Reshaping a minibinder for a DUF3304 protein

The target is the DUF3304 domain-containing protein of Novosphingobium endophyticum.

Target sequence: MLPVAAFLGSSIPAGACIPPTMDVVNRISSVIVEGEFVISDGGAGAGYIVPKRVKKGKRLTRYEVRWDPHEEEKLQSHEIDCMVSIPESGTSEIFYLFRNSNKMFNIIGRAGR

Starting 77-residue minibinder: MKRRKVKLSKDYVATITEIDGDVLVHLSRVGEEPDKPFYQFAEPSKEAAIRYVRRLIKKAGPKGRRLLKRVLKALKE

Modelled complex:
């Protein structure tokens, strides 16, 4: 019985992943927050993080997160591998967020991944 | 922080963000940029970002290679 979360979030790559540079991720992150990730509308690529501890950036009631709900299909069709996986709803960990718009964030890093 | 959007094709857009030398790239569909990326990466310089994309191009199939070559061109501008 096995967690396969790292499997599910990316295309099933034959090749090696090029991992993110964590020093850059730390610098670029507008928010670093320990909290719970909740999927609000997976089909629209929408969710949010409820903070428990804000390590960097402004504390908000919650952080609205967006992603392309079909990102793995696009990467497979272009044969570009490796993506940061979208967490399962209910996951609690440290998230590295980049603020794309006034109210929207992208997860650009996760602790323990 | 400097940000620019570069249309890669009728379907895709790259959003390139430079923050004190660091480079963040988001790849999105036209109309969903930059909030809903299907791919993103960050590198400590434009030169590092170019090297990163060249590595991706070596692994990509023909369609991905064409897309990534446009990203590469955008990074060099």
């Amino acid at each position: 019985m096995l967690p396969v979360a790292a499997f599910l979030g990316s295309s099933i790559p034959a090749g090696a992943c090029i991992p993110p540079t964590m020093d850059v991720v730390n610098r670029i992150s507008s928010v670093i927050v320990e909290g719970e990730f909740v999927i609000s509308d997976g089909g629209a690529g929408a969710g949010y993080i409820v903070p428990k501890r804000v390590k960097k950036g402004k504390r908000l009631t919650r952080y609205e997160v967006r992603w392309d709900p079909h990102e793995e299909e696009k990467l497979q069709s272009h044969e570009i591998d490796c993506m940061v996986s979208i967490p399962e709803s209910g996951t609690s960990e440290i998230f590295y967020l980049f603020r794309n718009s006034n109210k929207m964030f992208n997860i650009i890093g996760r602790a323990g991944r | 922080m400097k940000r620019r959007k570069v249309k890669l094709s009728k379907d895709y857009v790259a959003t390139i963000t430079e923050i004190d030398g660091d480079v963040l790239v988001h790849l999105s569909r036209v109309g969903e940029e930059p909030d809903k990326p299907f791919y993103q990466f960050a590198e400590p310089s434009k030169e590092a970002a170019i090297r990163y994309v060249r590595r991706l191009i070596k692994k990509a199939g023909p369609k991905g290679r064409r897309l990534l070559k446009r990203v590469l061109k955008a990074l060099k501008e």

The structures and binding effects described here, however plausible, are computed predictions rather than measurements.

Do the binder mutations His26 to Gln, Gln40 to His and Gly64 to Met favor or disfavor binding? They are predicted to favor it, and become part of the template, the best design so far. On the binder's sheet, Gln26 keeps a hydrogen bond to the target's Asn106 but leaves Phe98, while His40 trades a bond to the target's Ile107 backbone for packing against Ile108. In the second helix, Met64 reaches the target's Ile80, where glycine made no lasting contact. Covering these two isoleucines may be what helps.

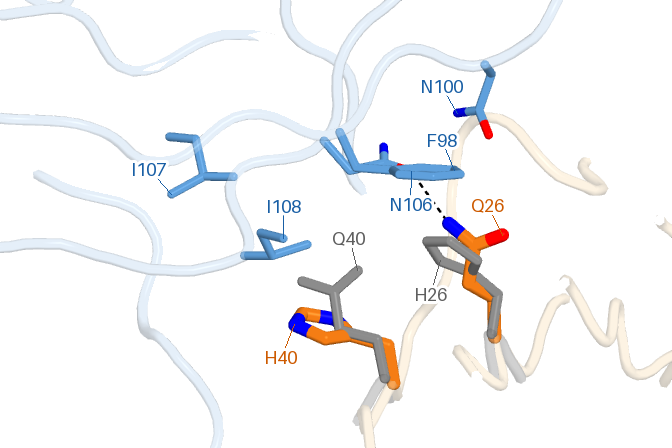
Gln40 to His and His26 to Gln near the target's Phe98, Asn106 and Ile108, with old side chains gray, new ones orange and target residues blue. The close-ups each come from a single predicted structure, whose polar contacts are dashed; a bond that most other predictions lack is treated as absent in the text.

What do Ala42 to Val and Tyr52 to His do to affinity? They raise it in the prediction, so the template takes both. On the fourth strand, alanine only grazed the target's Val24 and Ile28, whereas valine nestles against both and Val25. That better hydrophobic fit probably outweighs the losses in the first helix, where position 52 gives up the target's Ile18 and a hydrogen bond to Asp81.

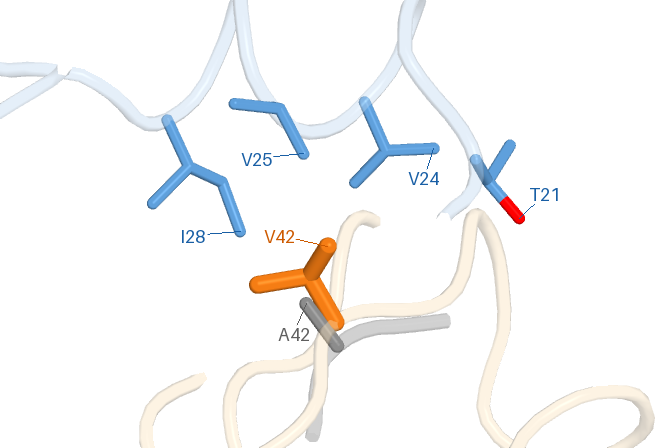
Ala42 to Val beside the target's Val24, Val25 and Ile28.

Does combining Arg29 to Ala, Pro37 to Leu and Tyr39 to Ser improve binding? No, predicted binding is far worse. Alanine forfeits the third strand's salt bridge to the target's Asp68 and hydrogen bond to His70, and serine loses the tyrosine's packing on the target's Asp81 and Met83. Leu37 adds a backbone bond to the target's Asp68, apparently too little to offset two shortened side chains.

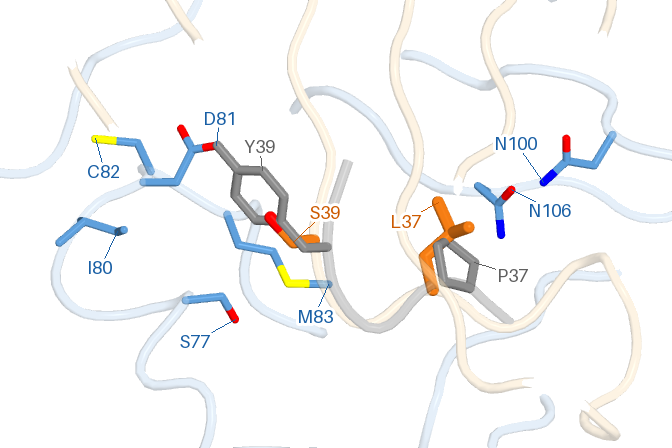
Pro37 to Leu and Tyr39 to Ser, with the target's Asp81, Met83 and Asn106.

How would binding shift if the binder took on Asp35 to Glu, Tyr39 to Phe and Leu56 to Tyr? It would be expected to weaken. Glu35 preserves the loop's bonds to the target's Asn102 and Asn106. Phe39 leaves the target's Met83 for Ser77 and Ile80, and Tyr56 adds contact with its Ile18 and a bond to Asp81. The new contacts hardly explain the decline, though the binder's His40 does lose a backbone bond to the target's Ile107, regained since the first step.

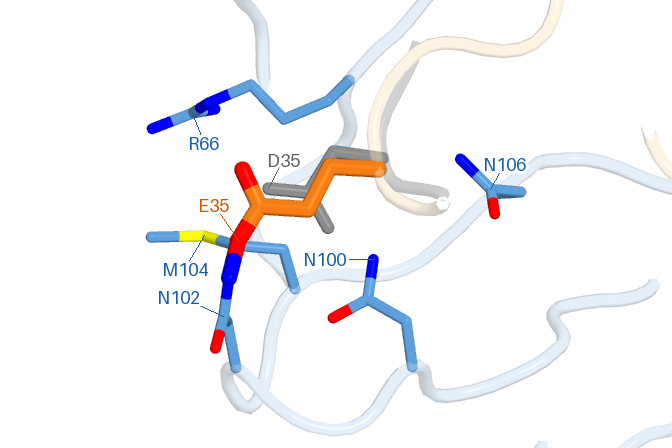
Asp35 to Glu near the target's Asn102, Met104 and Asn106.

In the model, do Gln26 to Ser and Lys63 to Tyr tighten or loosen the complex? They loosen it greatly. The template's Gln26 hydrogen-bonds to the target's Asn100 and Asn106, which serine seems too short to reach. In the second helix, tyrosine drops the lysine's salt bridge to the target's Glu72 and finds no replacement partner.

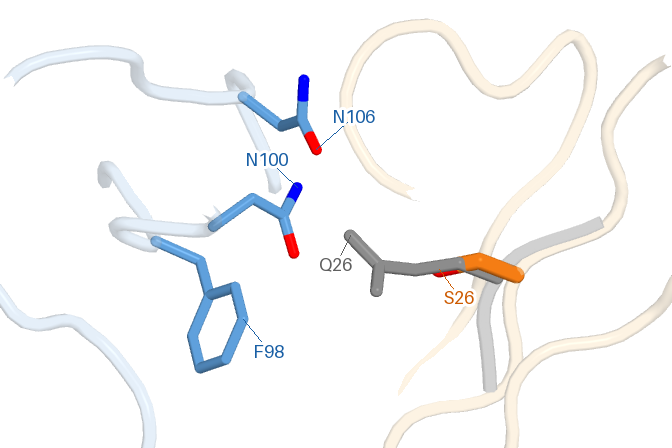
Gln26 to Ser beside the target's Phe98, Asn100 and Asn106.

Is the variant with Arg29 to Ile and Glu43 to Trp a worse binder than the template? Yes, it is predicted to be worse. Ile29 rests against the target's Lys74 but cannot reproduce the polar bonds to Asp68 and His70. Trp43 finds the target's Pro19 and Pro20, where glutamate only brushed Val24, yet that packing does not appear to repay the lost arginine.

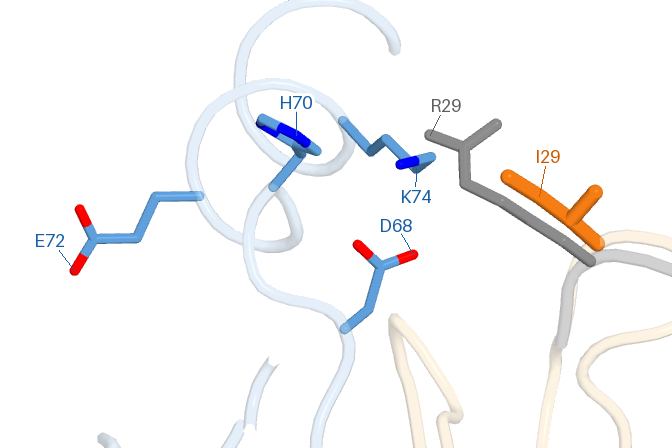
Arg29 to Ile among the target's Asp68, His70 and Lys74.

Do Arg55 to Leu and Lys59 to Phe favor or disfavor binding? The model says they disfavor it. Both sit in the first helix. Leu55 still touches the target's Ile18, while Phe59 exchanges a bond to the target's Ala16 backbone for packing on Ile12, Ala16 and Ile80. The binder's Met64 loses the target's Ile80, so the ring may be displacing useful contacts as it makes its own.

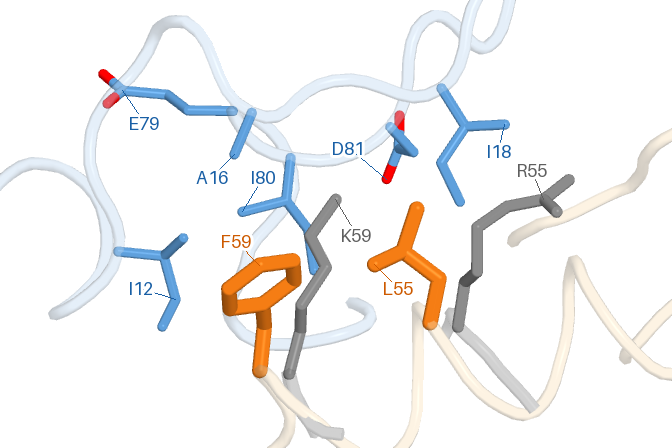
Lys59 to Phe and Arg55 to Leu near the target's Ile12, Ala16, Ile18 and Ile80.

What happens to affinity with Asp22 to Ile and Lys63 to Tyr? Predicted affinity falls sharply. On the third strand, Ile22 keeps the packing against the target's Val24 and Ile28 but cannot form the salt bridge to Arg27. Tyr63 again abandons the target's Glu72. Two charge pairs vanish in one step, and either could matter.

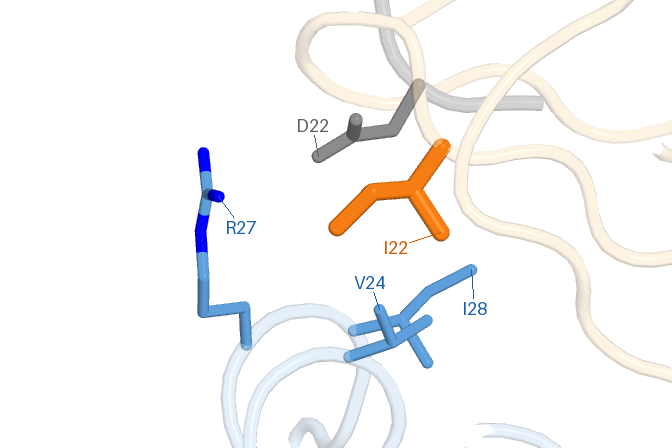
Asp22 to Ile against the target's Val24, Arg27 and Ile28.

Do Asp35 to Gln, Lys36 to Met and Phe38 to Val improve binding? No, they make modelled binding much worse. Gln35 keeps its hydrogen bonds but leaves the target's Met104. Met36 packs more widely yet loses the lysine's bond to the target's Ala44 backbone, and Val38 retains the target's Asp68 while adding Leu75. Removing both charges from this loop may be costly, though the contacts do not settle it.

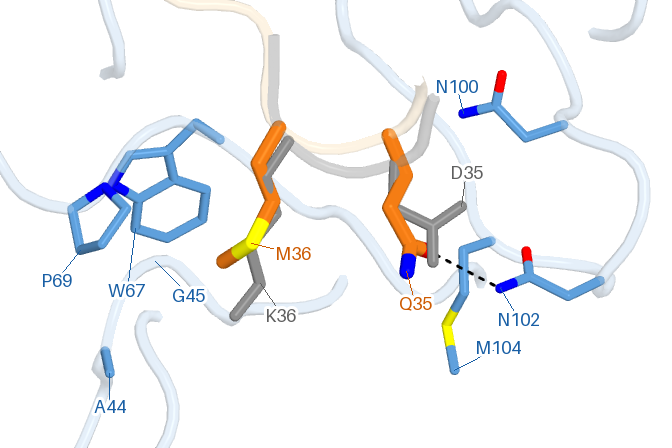
Lys36 to Met and Asp35 to Gln, with the target's Ala44, Trp67, Asn102 and Met104.

How would binding respond to Ile19 to Ala and Pro37 to Ile? It is predicted to stay about the same, and the template is kept. On the second strand, Ile19 had only a glancing contact with the target's Phe98 to lose. Ile37 packs on the target's Asn106 as proline did and adds a backbone bond to Asp68. Both positions may be tolerant, or small effects may cancel.

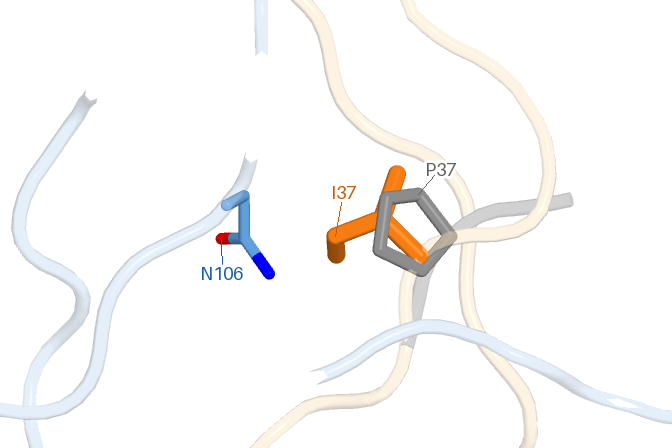
Pro37 to Ile next to the target's Asn106.

Do Phe38 to Gln, Lys59 to Tyr and Met64 to His tighten or loosen the modelled complex? They loosen it. Gln38 and His64 both bond to the target's Leu75 backbone, but position 64 lets go of Gln76 and Ile80. Tyr59 packs on the target's Ala16 where lysine made a hydrogen bond. The new polar contacts may be a poor exchange for methionine's hydrophobic one.

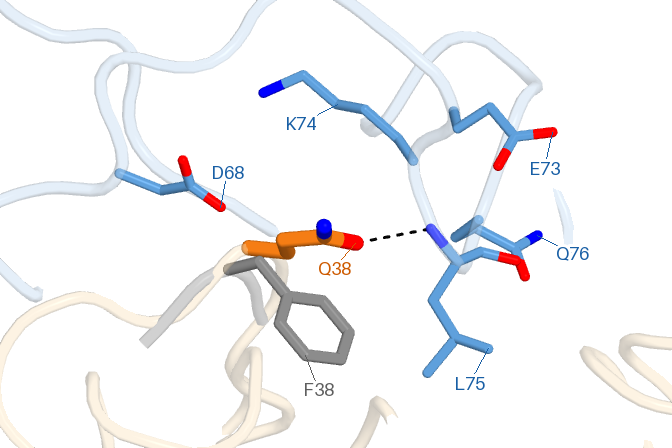
Phe38 to Gln near the target's Asp68, Lys74 and Leu75.

Does the variant with Gln26 to Trp and Met64 to Arg bind worse than the template? Yes, far worse in the prediction. Trp26 covers the target's Phe98 and Ile108 and still bonds to Asn106, but loses Asn100. Arg64 leaves the target's Ile80 for Leu75 and a salt bridge with Glu79. The binder's Pro34 and Asp35 also lose packing, hinting that the large indole disturbs the neighboring loop.

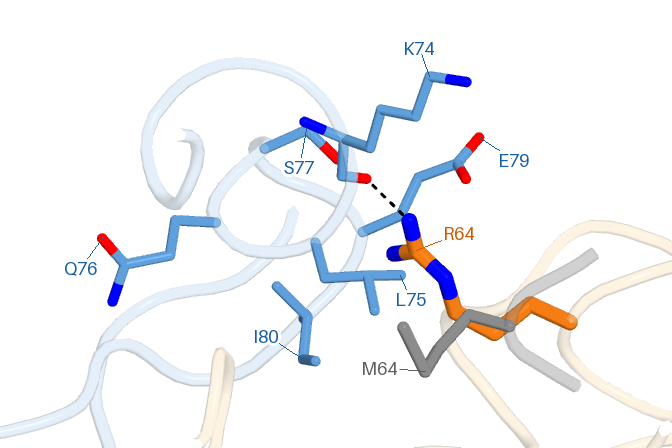
Met64 to Arg near the target's Leu75, Glu79 and Ile80.

Is binding favored or disfavored by Leu24 to Ile, Arg29 to Tyr and Pro44 to Ala? It is strongly disfavored in the model. The binder's Ile24 keeps the target's Phe98 and gains Ile28, but Tyr29 merely skims Asp68 and His70, and Ala44 loses proline's snug contact with the target's Val24. An aromatic ring seems no substitute for arginine's charge, though the proline may matter too.

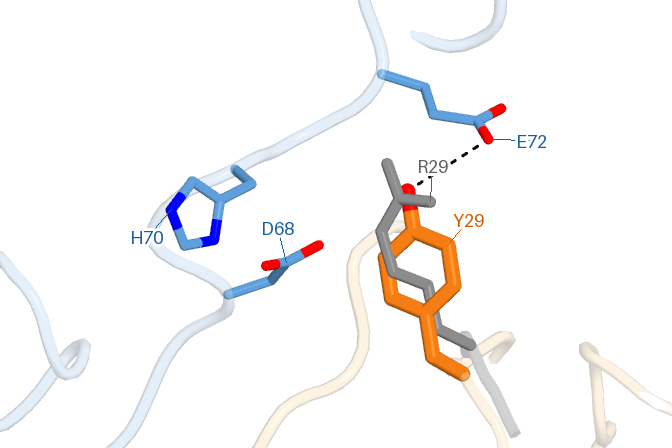
Arg29 to Tyr beside the target's Asp68, His70 and Glu72.

What do Val23 to Asp and Arg55 to Met do to affinity? They reduce it, by the model's estimate. Position 23 only grazes the target's Ile28 either way, and methionine packs on the target's Ile18 as arginine did. These contacts explain little, although aspartate generally suits a strand less well than valine.

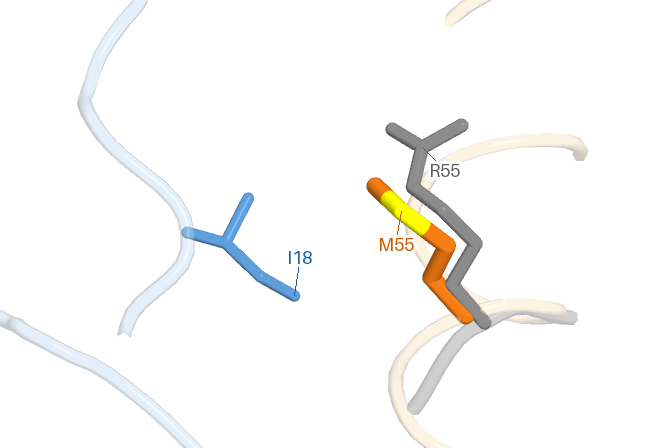
Arg55 to Met against the target's Ile18.

Is binding improved by Ile19 to Val and Val42 to Trp? No, it is predicted to be much worse. Val19 sheds a marginal contact with the target's Phe98. Trp42 spreads to the target's Pro20 and Ile108 but loses Val25, while the binder's Arg29 and His40 each lose a hydrogen bond. Since alanine at 19 was tolerated in an earlier pair, an oversized tryptophan is the likelier cause.

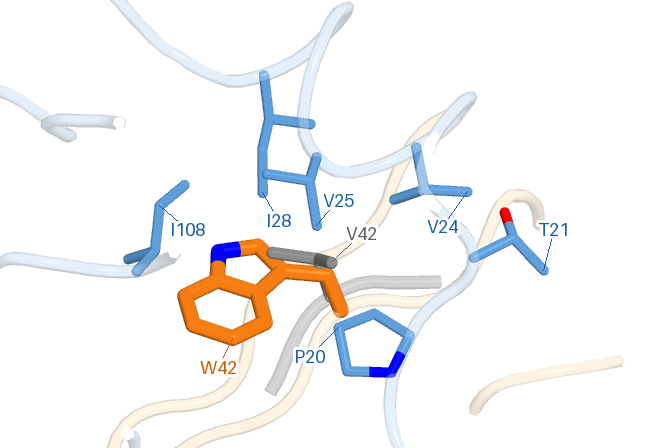
Val42 to Trp among the target's Pro20, Val24, Val25, Ile28 and Ile108.

How would binding shift with Arg29 to Leu, Asp35 to Leu and Arg55 to Phe? It is expected to weaken greatly. Leu29 swaps the bonds to the target's Asp68 and His70 for contact with Lys74, and Leu35 cannot hydrogen-bond to Asn102. Phe55 adds the target's Ala16 alongside Ile18. Extra hydrophobic packing seems a poor replacement for these polar pairings.

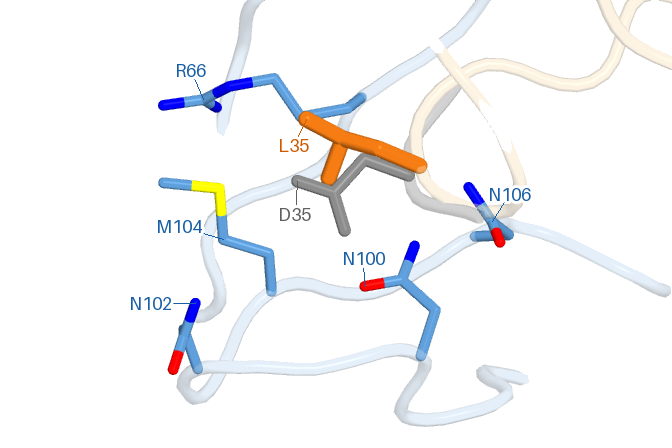
Asp35 to Leu near the target's Arg66, Asn102, Met104 and Asn106.

In the model, do Glu43 to Arg and Leu56 to Ile tighten or loosen the complex? They tighten it, and both enter the template. Where glutamate had almost no contact, Arg43 reaches from the fourth strand to hydrogen-bond with the target's Ile18 backbone. Ile56 keeps leucine's packing on the target's Ile80 and Asp81. The added bond is a plausible cause, though the binder's Pro37 also gains a backbone bond to the target's Asp68.

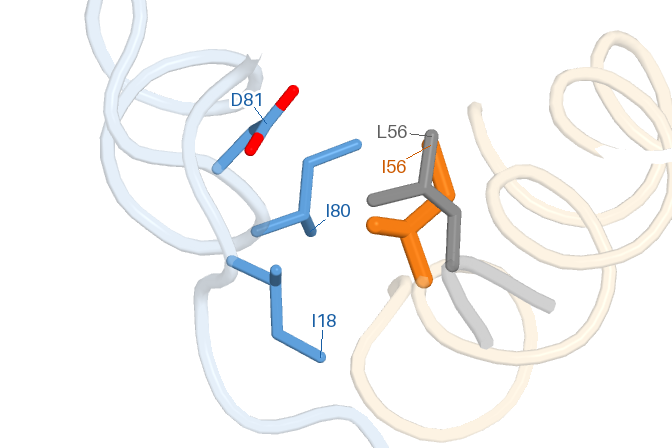
Leu56 to Ile beside the target's Ile18, Ile80 and Asp81.

Is the variant with Lys36 to Tyr, Pro37 to Gly and His40 to Asp worse than this template? Yes, its predicted binding is far worse, and the binder shifts on the target. Tyr36 leaves the target's Ala44, Arg66 and Trp67 for Asn106 and Ile108. Gly37 loses the target's Asp68 and Asn106, and Asp40 retains none of histidine's contacts with Met83, Ile107 and Ile108. This stretch probably helps fix the binder's placement.

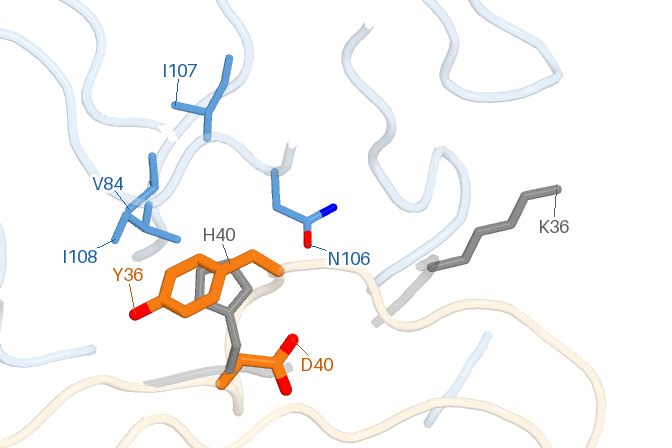
Lys36 to Tyr and His40 to Asp near the target's Asn106, Ile107 and Ile108, with the old binder laid onto the new pose.

Do Asp22 to Gln and Arg55 to Lys favor or disfavor binding? They are predicted to disfavor it strongly. Gln22 reduces the salt bridge with the target's Arg27 to a neutral hydrogen bond and leaves Val24, while Lys55 scarcely reaches the target's Ile18. Mild as they look, these mutations suggest that charge at 22 or side-chain shape at 55 matters.

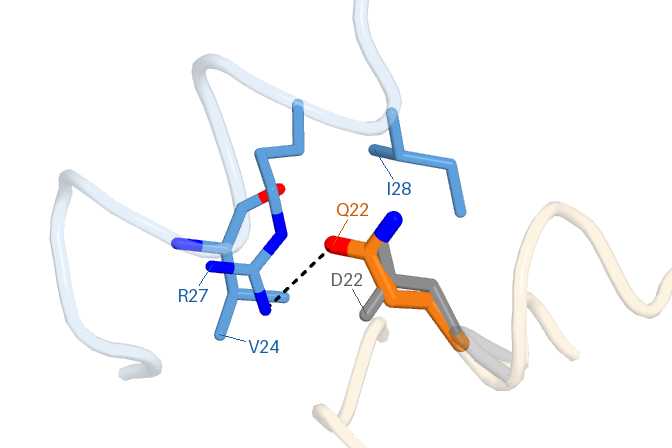
Asp22 to Gln beside the target's Val24, Arg27 and Ile28.

The best design overall carries His26 to Gln, Gln40 to His, Ala42 to Val, Glu43 to Arg, Tyr52 to His, Leu56 to Ile and Gly64 to Met. It is predicted to bind far better than the starting design, with a confidently modelled interface.

Final sequence: MKRRKVKLSKDYVATITEIDGDVLVQLSRVGEEPDKPFYHFVRPSKEAAIRHVRRIIKKAGPKMRRLLKRVLKALKE

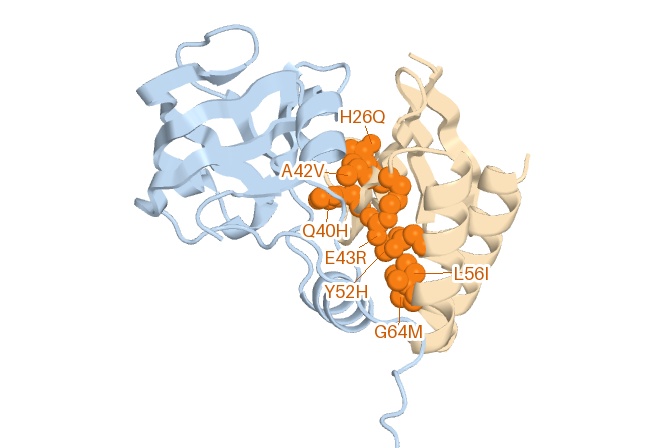
The final complex, with the target pale blue, the binder pale orange and side chains that differ from the start as orange spheres.

Because mutations came in groups, lessons about single positions remain inferences. The predictions favor matched polar partners on the binder's third strand: Asp22 for the target's Arg27, Gln26 for its Asn100 and Asn106, and Arg29 for its Asp68, His70 and Glu73. They also favor keeping the loop's Asp35 and Lys36, which bond to the target's Asn102 and Ala44, and Lys63, paired in the final model with the target's Glu73.

On the fourth strand, the model prefers Tyr39 against the target's Asp81 and Met83, His40 against its Ile107 and Ile108, compact Val42 against its Pro20 and Ile28, and long Arg43 reaching its Ile18 backbone. In the helices, it prefers Arg55 lying on the target's Ile18, with aliphatic Ile56 and Met64 covering its Ile80. What the predictions discourage is neutralizing paired charges, shortening side chains that reach a partner, and introducing bulky aromatics, even where they add packing.